# Substitutions in a nanobody against an EthD domain-containing protein

Target, an EthD domain-containing protein from Pseudonocardiaceae: MIKYIALYRRPSDPDFDARYLASHLPLVAKTPGLVRTELGRVTRTYLPGFLGDAEPHLIAEMYFESHESMRAALRTPEWKAAGENLAEIGGIELVAMFAAEILDYSAPDADR

Starting binder, a 112-residue nanobody: EVQLVESGGGLVQAGGSLRLSCVASGIIISRHVLAWYRQPPGNERDWVATILGDDTYYADSVKGRFTVSRDNAKNTLYLQMNSLEPEDTATYYCWDLNRNIWGQGTLVTVSS

Predicted structure:
Amino acid sequence: MIKYIALYRRPSDPDFDARYLASHLPLVAKTPGLVRTELGRVTRTYLPGFLGDAEPHLIAEMYFESHESMRAALRTPEWKAAGENLAEIGGIELVAMFAAEILDYSAPDADR
Amino acid sequence: EVQLVESGGGLVQAGGSLRLSCVASGIIISRHVLAWYRQPPGNERDWVATILGDDTYYADSVKGRFTVSRDNAKNTLYLQMNSLEPEDTATYYCWDLNRNIWGQGTLVTVSS
Repeated sequence: MIKYIALYRRPSDPDFDARYLASHLPLVAKTPGLVRTELGRVTRTYLPGFLGDAEPHLIAEMYFESHESMRAALRTPEWKAAGENLAEIGGIELVAMFAAEILDYSAPDADR
Repeated sequence: EVQLVESGGGLVQAGGSLRLSCVASGIIISRHVLAWYRQPPGNERDWVATILGDDTYYADSVKGRFTVSRDNAKNTLYLQMNSLEPEDTATYYCWDLNRNIWGQGTLVTVSS
């Protein structure tokens, strides 16, 4: 199981989260091969300074079965449209993106 | 099987109120990001409101009139709609972001 991770720093525009939820996430959800999405709001920073002066704000985690499935998904028109929308709403300037392999994988149960 | 079932739609006069319900099964709604969308006749589906943890987000067109909430014990999402206008006429859908699951919709008609 692979996670595609988008970590957002605090936006200066107070309406960013509304645009992200309203327009961006539905486009991401159309991506073929996407198993599920998890969204986390950062409530507290315990060890500041890792991101320089930036404060972490929001984390989106998109799950794929494998690295190959993720690579195929990233090339789809649906993923490209989501990326274009992210630029339109000002998210590209806020985000760091990376993939992570789940090293202690357990078979997923129905919603825990 | 994950299911979302909307209810509470109907015919109401302008200025009136309705409360929509979305009963979920197969998920625990307190652990999910849930939203309301609406599709006016002959138009695309538009975002209405999202609930993310204890935070709520609204489209500008419904701010101050609509309230999204949930009852975790009943596994039910609500949309309280006040001061209804003819432009609010639409089929209303609930959506689960995490699993990308839509309900079947409930029709709201606001007469002038």

## The site and the starting interface

The structures and the outcomes here are all computed, not measured, so an experiment could see different effects on binding. Numbering is sequential along each chain, not a standard antibody scheme.

The target site combines a helical patch (D17, A18, L21, A22, L25, P26, A29), a strand surface (V35 to L39, R41, L58) and the chain's last residues (A110, D111, R112). It is largely greasy, with charge at R41, D111 and R112.

In the starting model, binder CDR1 lies near D111 and R112, while V33 also reaches target L39. In CDR2, T50 and Y57 cover L21, L52 meets L39, and D55 forms a salt bridge with R41. In CDR3, W95 and L97 sit on greasy residues, and N98 and N100 hydrogen-bond to target backbone. Framework residues Y37 and W47 add contacts around A18, A22 and P26.

## R31->H

R31 is in CDR1. Its side chain lies against target R112 and hydrogen-bonds to that residue's backbone. The prediction for R31->H against the best design so far, here the starting binder: equivalent. The starting binder carries forward. H31 makes no lasting contact with the target, and neighboring H32 loses its hydrogen bond to D111. The arginine's contacts probably contribute little, as it already faces another positive charge.

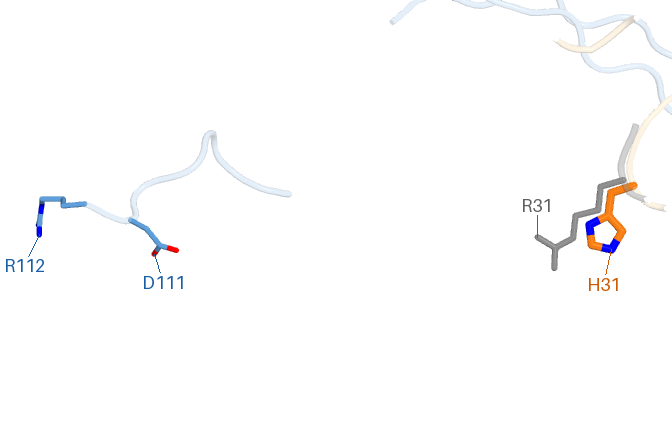
Close-up of R31->H, with the old side chain in gray, the new one in orange and target residues D111 and R112 in blue. Each close-up shows one of several predicted models, with close polar atoms joined by dashes; the text follows the consensus of the predictions, so the two can differ.

## R31->K

This substitution keeps the positive charge at position 31 but changes the group that carries it. R31->K was evaluated computationally for its effect on binding, and the call is neutral, so the starting binder stays in place. K31 finds no stable partner either. The H32 bond to D111 goes again, as does W47's contact with A18. Position 31 looks tolerant, with or without a full charge.

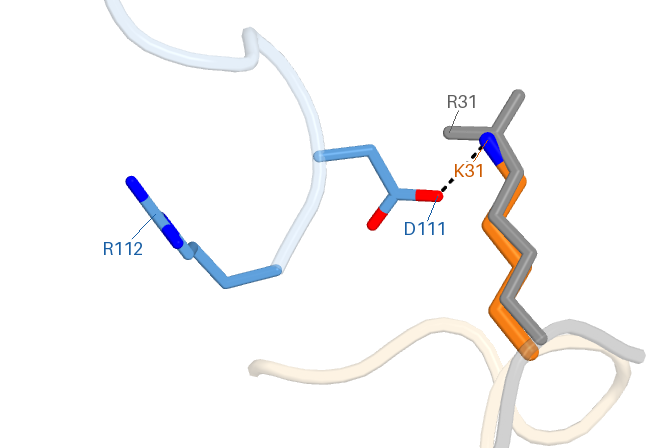
Close-up of R31->K with target residues D111 and R112.

## W95->Y / L97->M / N98->Y

All three residues are in CDR3. W95 covers target P26 and A29, L97 sits between L25 and L39, and N98 hydrogen-bonds to T37 through both its backbone and its side chain. With W95->Y / L97->M / N98->Y in place, predicted binding falls steeply, and the variant is dropped. The model does not settle on a placement for the new side chains, so there are no contacts to compare. Tyrosine is much bulkier than asparagine, which may be part of the problem, but the three effects can't be separated.

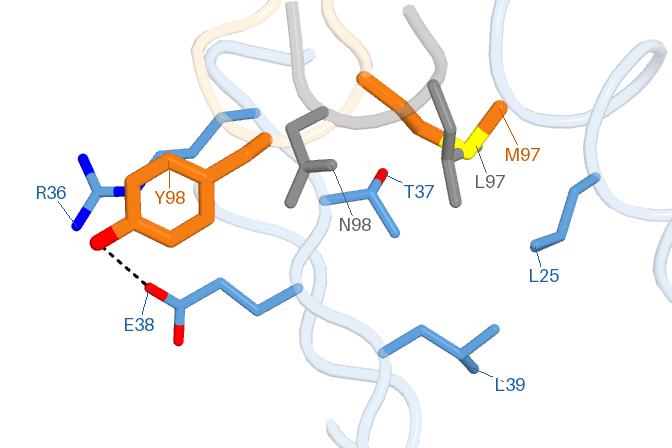
Close-up of N98->Y and L97->M with target residues L25, R36, T37, E38 and L39.

## G26->T / I27->N / H32->W

These CDR1 residues all face target D111. G26 and I27 only graze it, while H32 rests against it and hydrogen-bonds to it. Predicted binding with G26->T / I27->N / H32->W worsens severely, so the starting binder remains the reference. None of the three new side chains keeps a lasting contact with the target. Tryptophan is larger and less polar than histidine and may suit the acidic D111 poorly, though the blame could lie with any of the three.

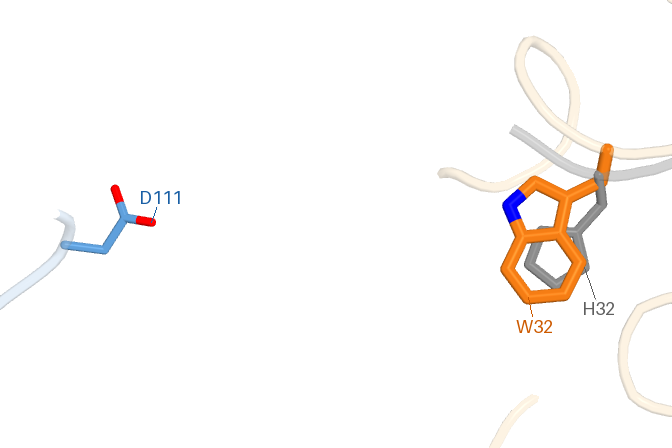
Close-up of H32->W with target residue D111.

## H32->Y

Here position 32 changes alone, from histidine to another aromatic residue that can still hydrogen-bond. The H32->Y variant's affinity for the target is estimated to be lower than that of the best design so far, a plain loss, and the substitution is not kept. Y32 holds no stable contact with D111. The missing hydrogen bond can't be the whole story, because both R31 variants lose it too without a predicted penalty. The bulkier ring may simply fit less well.

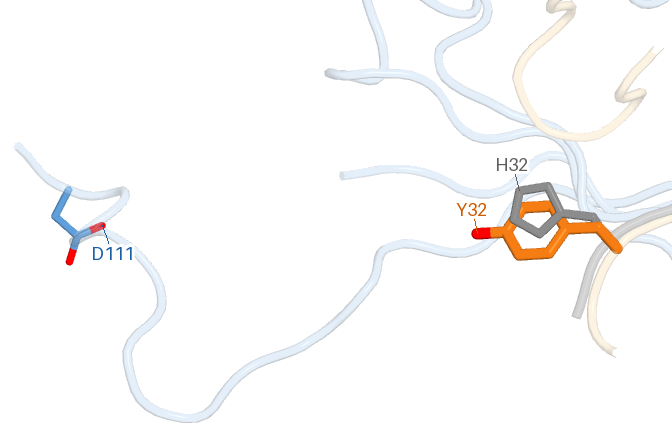
Close-up of H32->Y with target residue D111.

## V33->M / L52->V / D54->E

V33 in CDR1 and L52 in CDR2 both sit against target L39, and L52's backbone also hydrogen-bonds to R41. D54 has only a marginal contact with R41. In the predictions, variant V33->M / L52->V / D54->E behaves as a badly compromised binder, and it is set aside. No reliable placement emerges for any of the three residues. Two of the changes alter side-chain size against L39, but this variant can't say which matters.

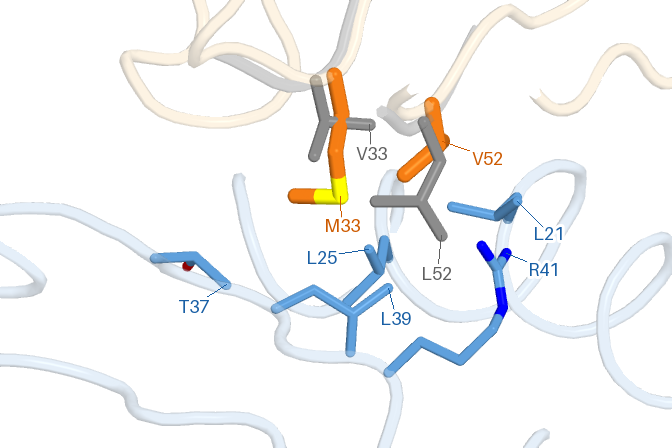
Close-up of V33->M and L52->V with target residues L21, L25, T37, L39 and R41.

## L52->V

This variant isolates the CDR2 change, trimming the side chain that meets L39. Prediction for L52->V against the best design so far: much worse. The starting binder still leads. Again the model finds no trustworthy position for V52. Valine is just as greasy as leucine but shorter, so lost reach toward L39 is a reasonable inference. This one substitution could account for much of the previous loss, leaving V33->M and D54->E unresolved.

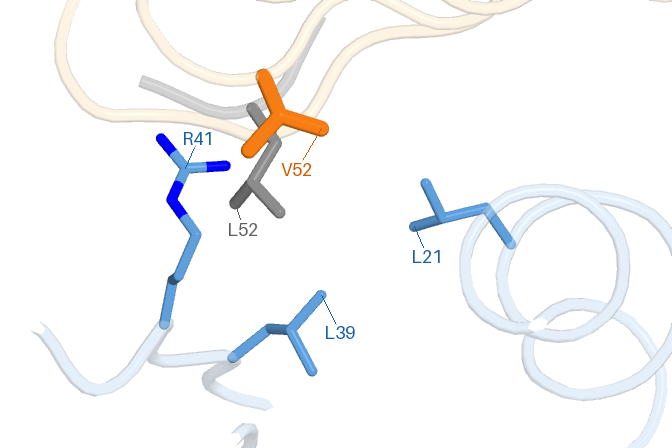
Close-up of L52->V with target residues L21, L39 and R41.

## I27->Y

I27, in CDR1, makes only slight contact with D111. I27->Y was evaluated in the model for its effect on binding to the target, and the call is unfavorable. The design is left unchanged. Y27 gains no lasting contact of its own, while three are lost elsewhere: H32's hydrogen bond to D111, L52's contact with L39 and N98's backbone pairing with T37. The larger aromatic side chain may disturb how the loops settle.

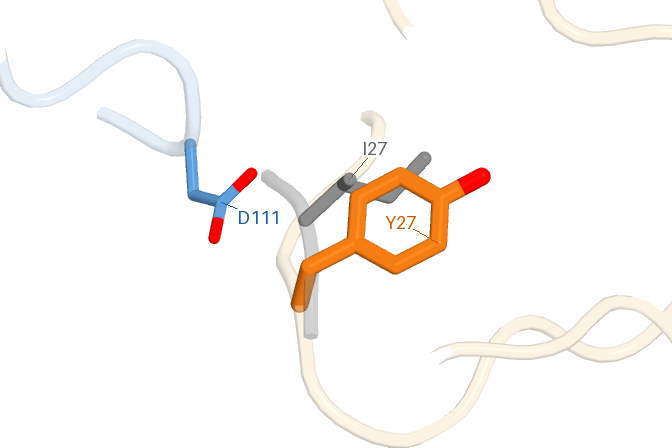
Close-up of I27->Y with target residue D111.

## N100->V

N100, in CDR3, lies against target A29, and its side chain hydrogen-bonds to the A29 backbone. With N100->V in place, predicted binding drops sharply, and the asparagine stays. V100 has no dependable placement in the model. Valine's side chain cannot hydrogen-bond, so the loss of that polar link is the likely reason.

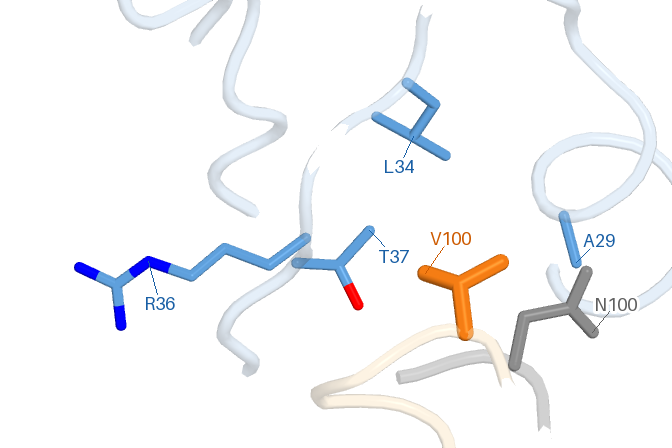
Close-up of N100->V with target residues A29, L34, R36 and T37.

## I27->L

This substitution swaps one greasy side chain for another of the same size, at a position that just grazes D111. Predicted binding with I27->L holds level, so there is no reason to replace the best design so far. L27 keeps the same light contact with D111. Similar size and greasiness probably explain the similar result.

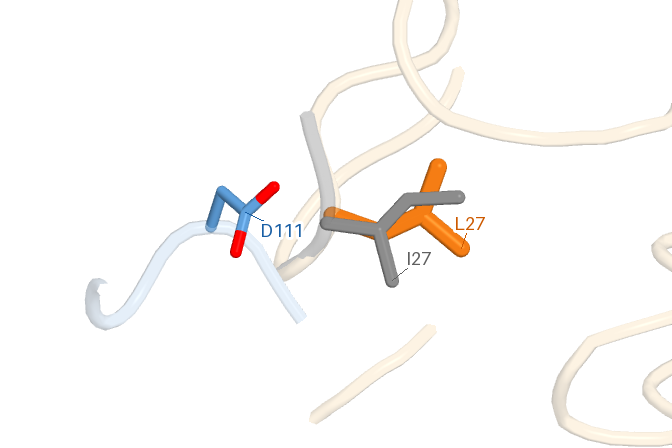
Close-up of I27->L with target residue D111.

## I28->S / R99->N / N100->I

I28 in CDR1 hydrogen-bonds to D111 through its backbone, R99 in CDR3 has a glancing contact with D111, and N100 binds the A29 backbone. The I28->S / R99->N / N100->I variant's affinity is estimated to be far lower than that of the best design so far, which carries on unchanged. None of the new residues is placed with confidence. I100, like V100, cannot offer a side-chain hydrogen bond, which may contribute, but the other two changes remain untested alone.

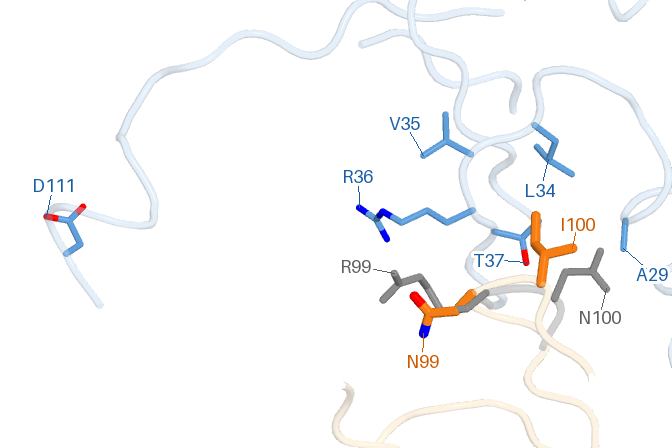
Close-up of N100->I and R99->N with target residues A29, L34, V35, R36, T37 and D111.

## N98->Q

N98 pairs with target T37 through its backbone, and its side chain hydrogen-bonds to the T37 backbone. Glutamine has the same amide group on a longer side chain. Variant N98->Q behaves, by prediction, as a severely compromised binder, and N98 is retained. Q98 has no reliable placement. Since the chemistry is conserved, the extra length is the likely fault.

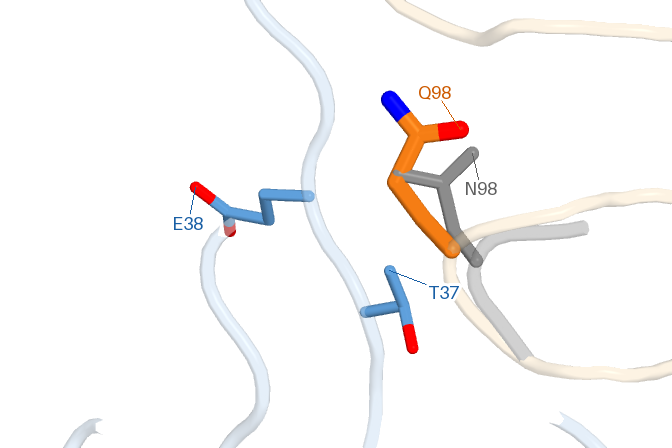
Close-up of N98->Q with target residues T37 and E38.

## L97->V

L97, in CDR3, touches target L25 and L39. Valine keeps the greasy character in a smaller side chain. Prediction for L97->V against the best design so far: better. It becomes the new best design. V97 keeps L25 but gives up L39, and W47 loses its contact with A18. The contacts therefore don't explain the gain; a smaller side chain may simply fit more easily here.

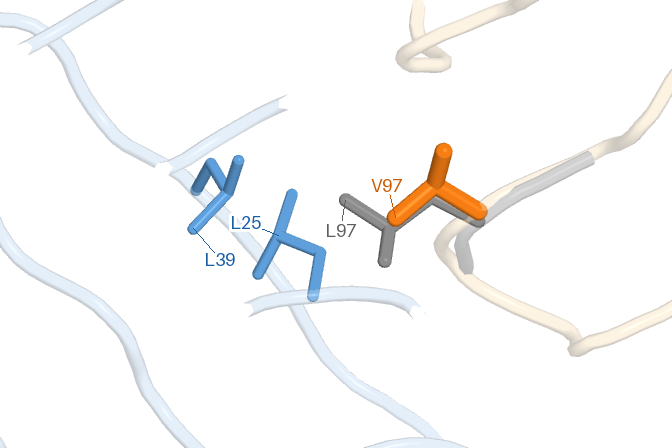
Close-up of L97->V with target residues L25 and L39.

## L52->F / D55->E / R99->Y

With V97 present, L52 only skims L21, L39 and R41. D55 still has its salt bridge with R41, and R99 lightly touches R36, D111 and R112. L52->F / D55->E / R99->Y was evaluated in the model for its effect on binding, and the call is favorable, so all three are carried forward. F52 now covers L21, L39, G40, R41 and L58 and hydrogen-bonds to R41 through its backbone. E55 lies against R41 without a steady salt bridge, and Y99 rests on R36. Broader contact is a plausible reason, but the credit can't be divided.

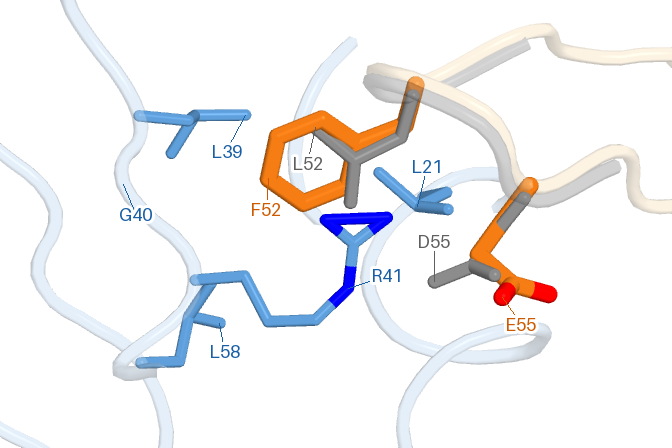
Close-up of L52->F and D55->E with target residues L21, L39, G40, R41 and L58.

## F52->P

F52 has the wide set of contacts just described. Proline is smaller and rigid. With F52->P in place, predicted binding falls, and F52 stays. P52 touches only L21, although E55 regains its salt bridge with R41 and Y57 gains a hydrogen bond to R41. Those polar gains evidently don't make up for the lost greasy contact in the model.

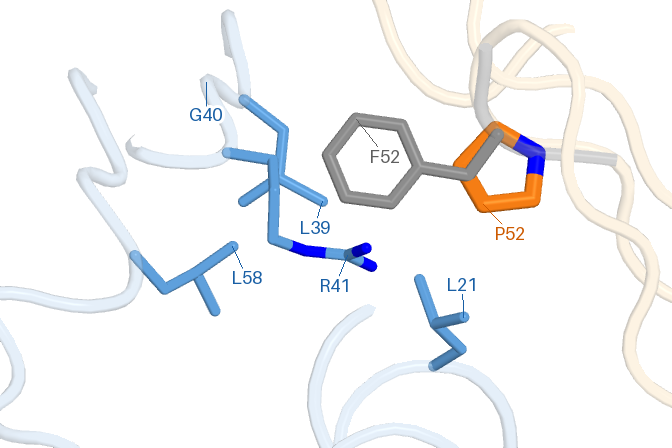
Close-up of F52->P with target residues L21, L39, G40, R41 and L58.

## F52->M

This variant replaces the same phenylalanine with a long, flexible, greasy side chain. Predicted binding with F52->M improves, and M52 enters the best design so far. M52 sits against L39, and the E55 salt bridge and Y57 hydrogen bond to R41 both appear. P52 had those same polar contacts, so the likely difference is methionine's reach to L39.

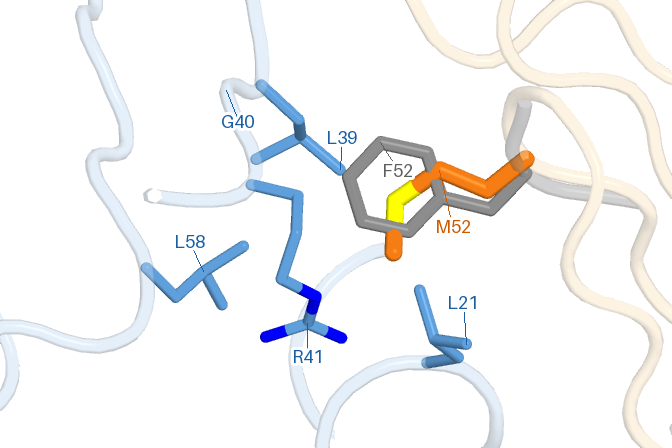
Close-up of F52->M with target residues L21, L39, G40, R41 and L58.

## V33->G

V33, in CDR1, still sits against target L39. Glycine removes its side chain altogether. The V33->G variant's affinity is estimated to be far lower than that of the best design so far, and V33 is kept. G33 makes no lasting contact, and V97 also loses L25, while E55 gains some contact with R41. Losing greasy surface at L39 is the probable cause.

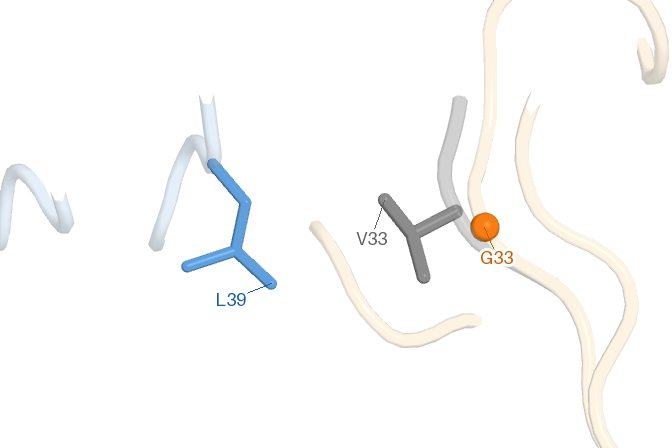
Close-up of V33->G with target residue L39.

## The final design

The overall best is the design with M52, E55, V97 and Y99, predicted to bind far better than the starting binder.

Final binder: EVQLVESGGGLVQAGGSLRLSCVASGIIISRHVLAWYRQPPGNERDWVATIMGDETYYADSVKGRFTVSRDNAKNTLYLQMNSLEPEDTATYYCWDVNYNIWGQGTLVTVSS

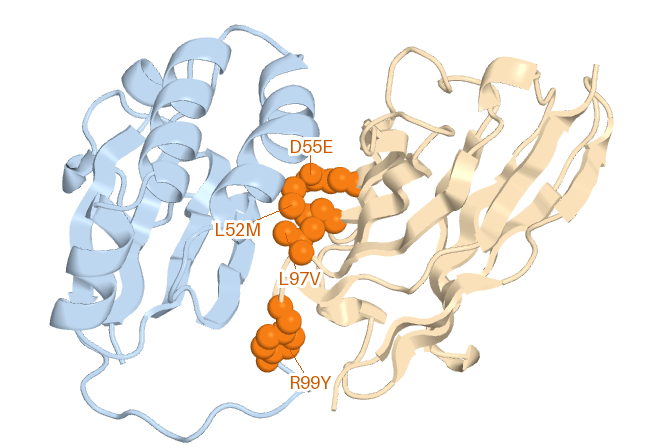
The whole final complex, with the target in pale blue, the binder in pale orange and the side chains that differ from the start as orange spheres.

## What this target wants from a binder

The predictions favor greasy side chains of the right size over the target's L21, L25 and L39. At binder position 52, methionine does best, phenylalanine and leucine are workable, and the shorter valine and proline are poor. Position 33 needs a side chain, and valine serves; methionine there was tried only in company. Position 97 favors valine over leucine.

Two CDR3 asparagines look hard to replace. N98 reaches the T37 backbone, and even glutamine fails there. N100 reaches the A29 backbone, and greasy replacements are best avoided. W95 covers L25, P26 and A29 in the final model, but its only replacement came with two others.

Near R41, an acidic residue at position 55 makes sense on charge. Glutamate is in the final design, though its advantage over aspartate was never isolated, and nor was that of Y99 over arginine. Around D111 and R112, keep H32 and avoid larger aromatics at positions 27 and 32. Position 31 is tolerant, so it offers little to gain from the changes tried.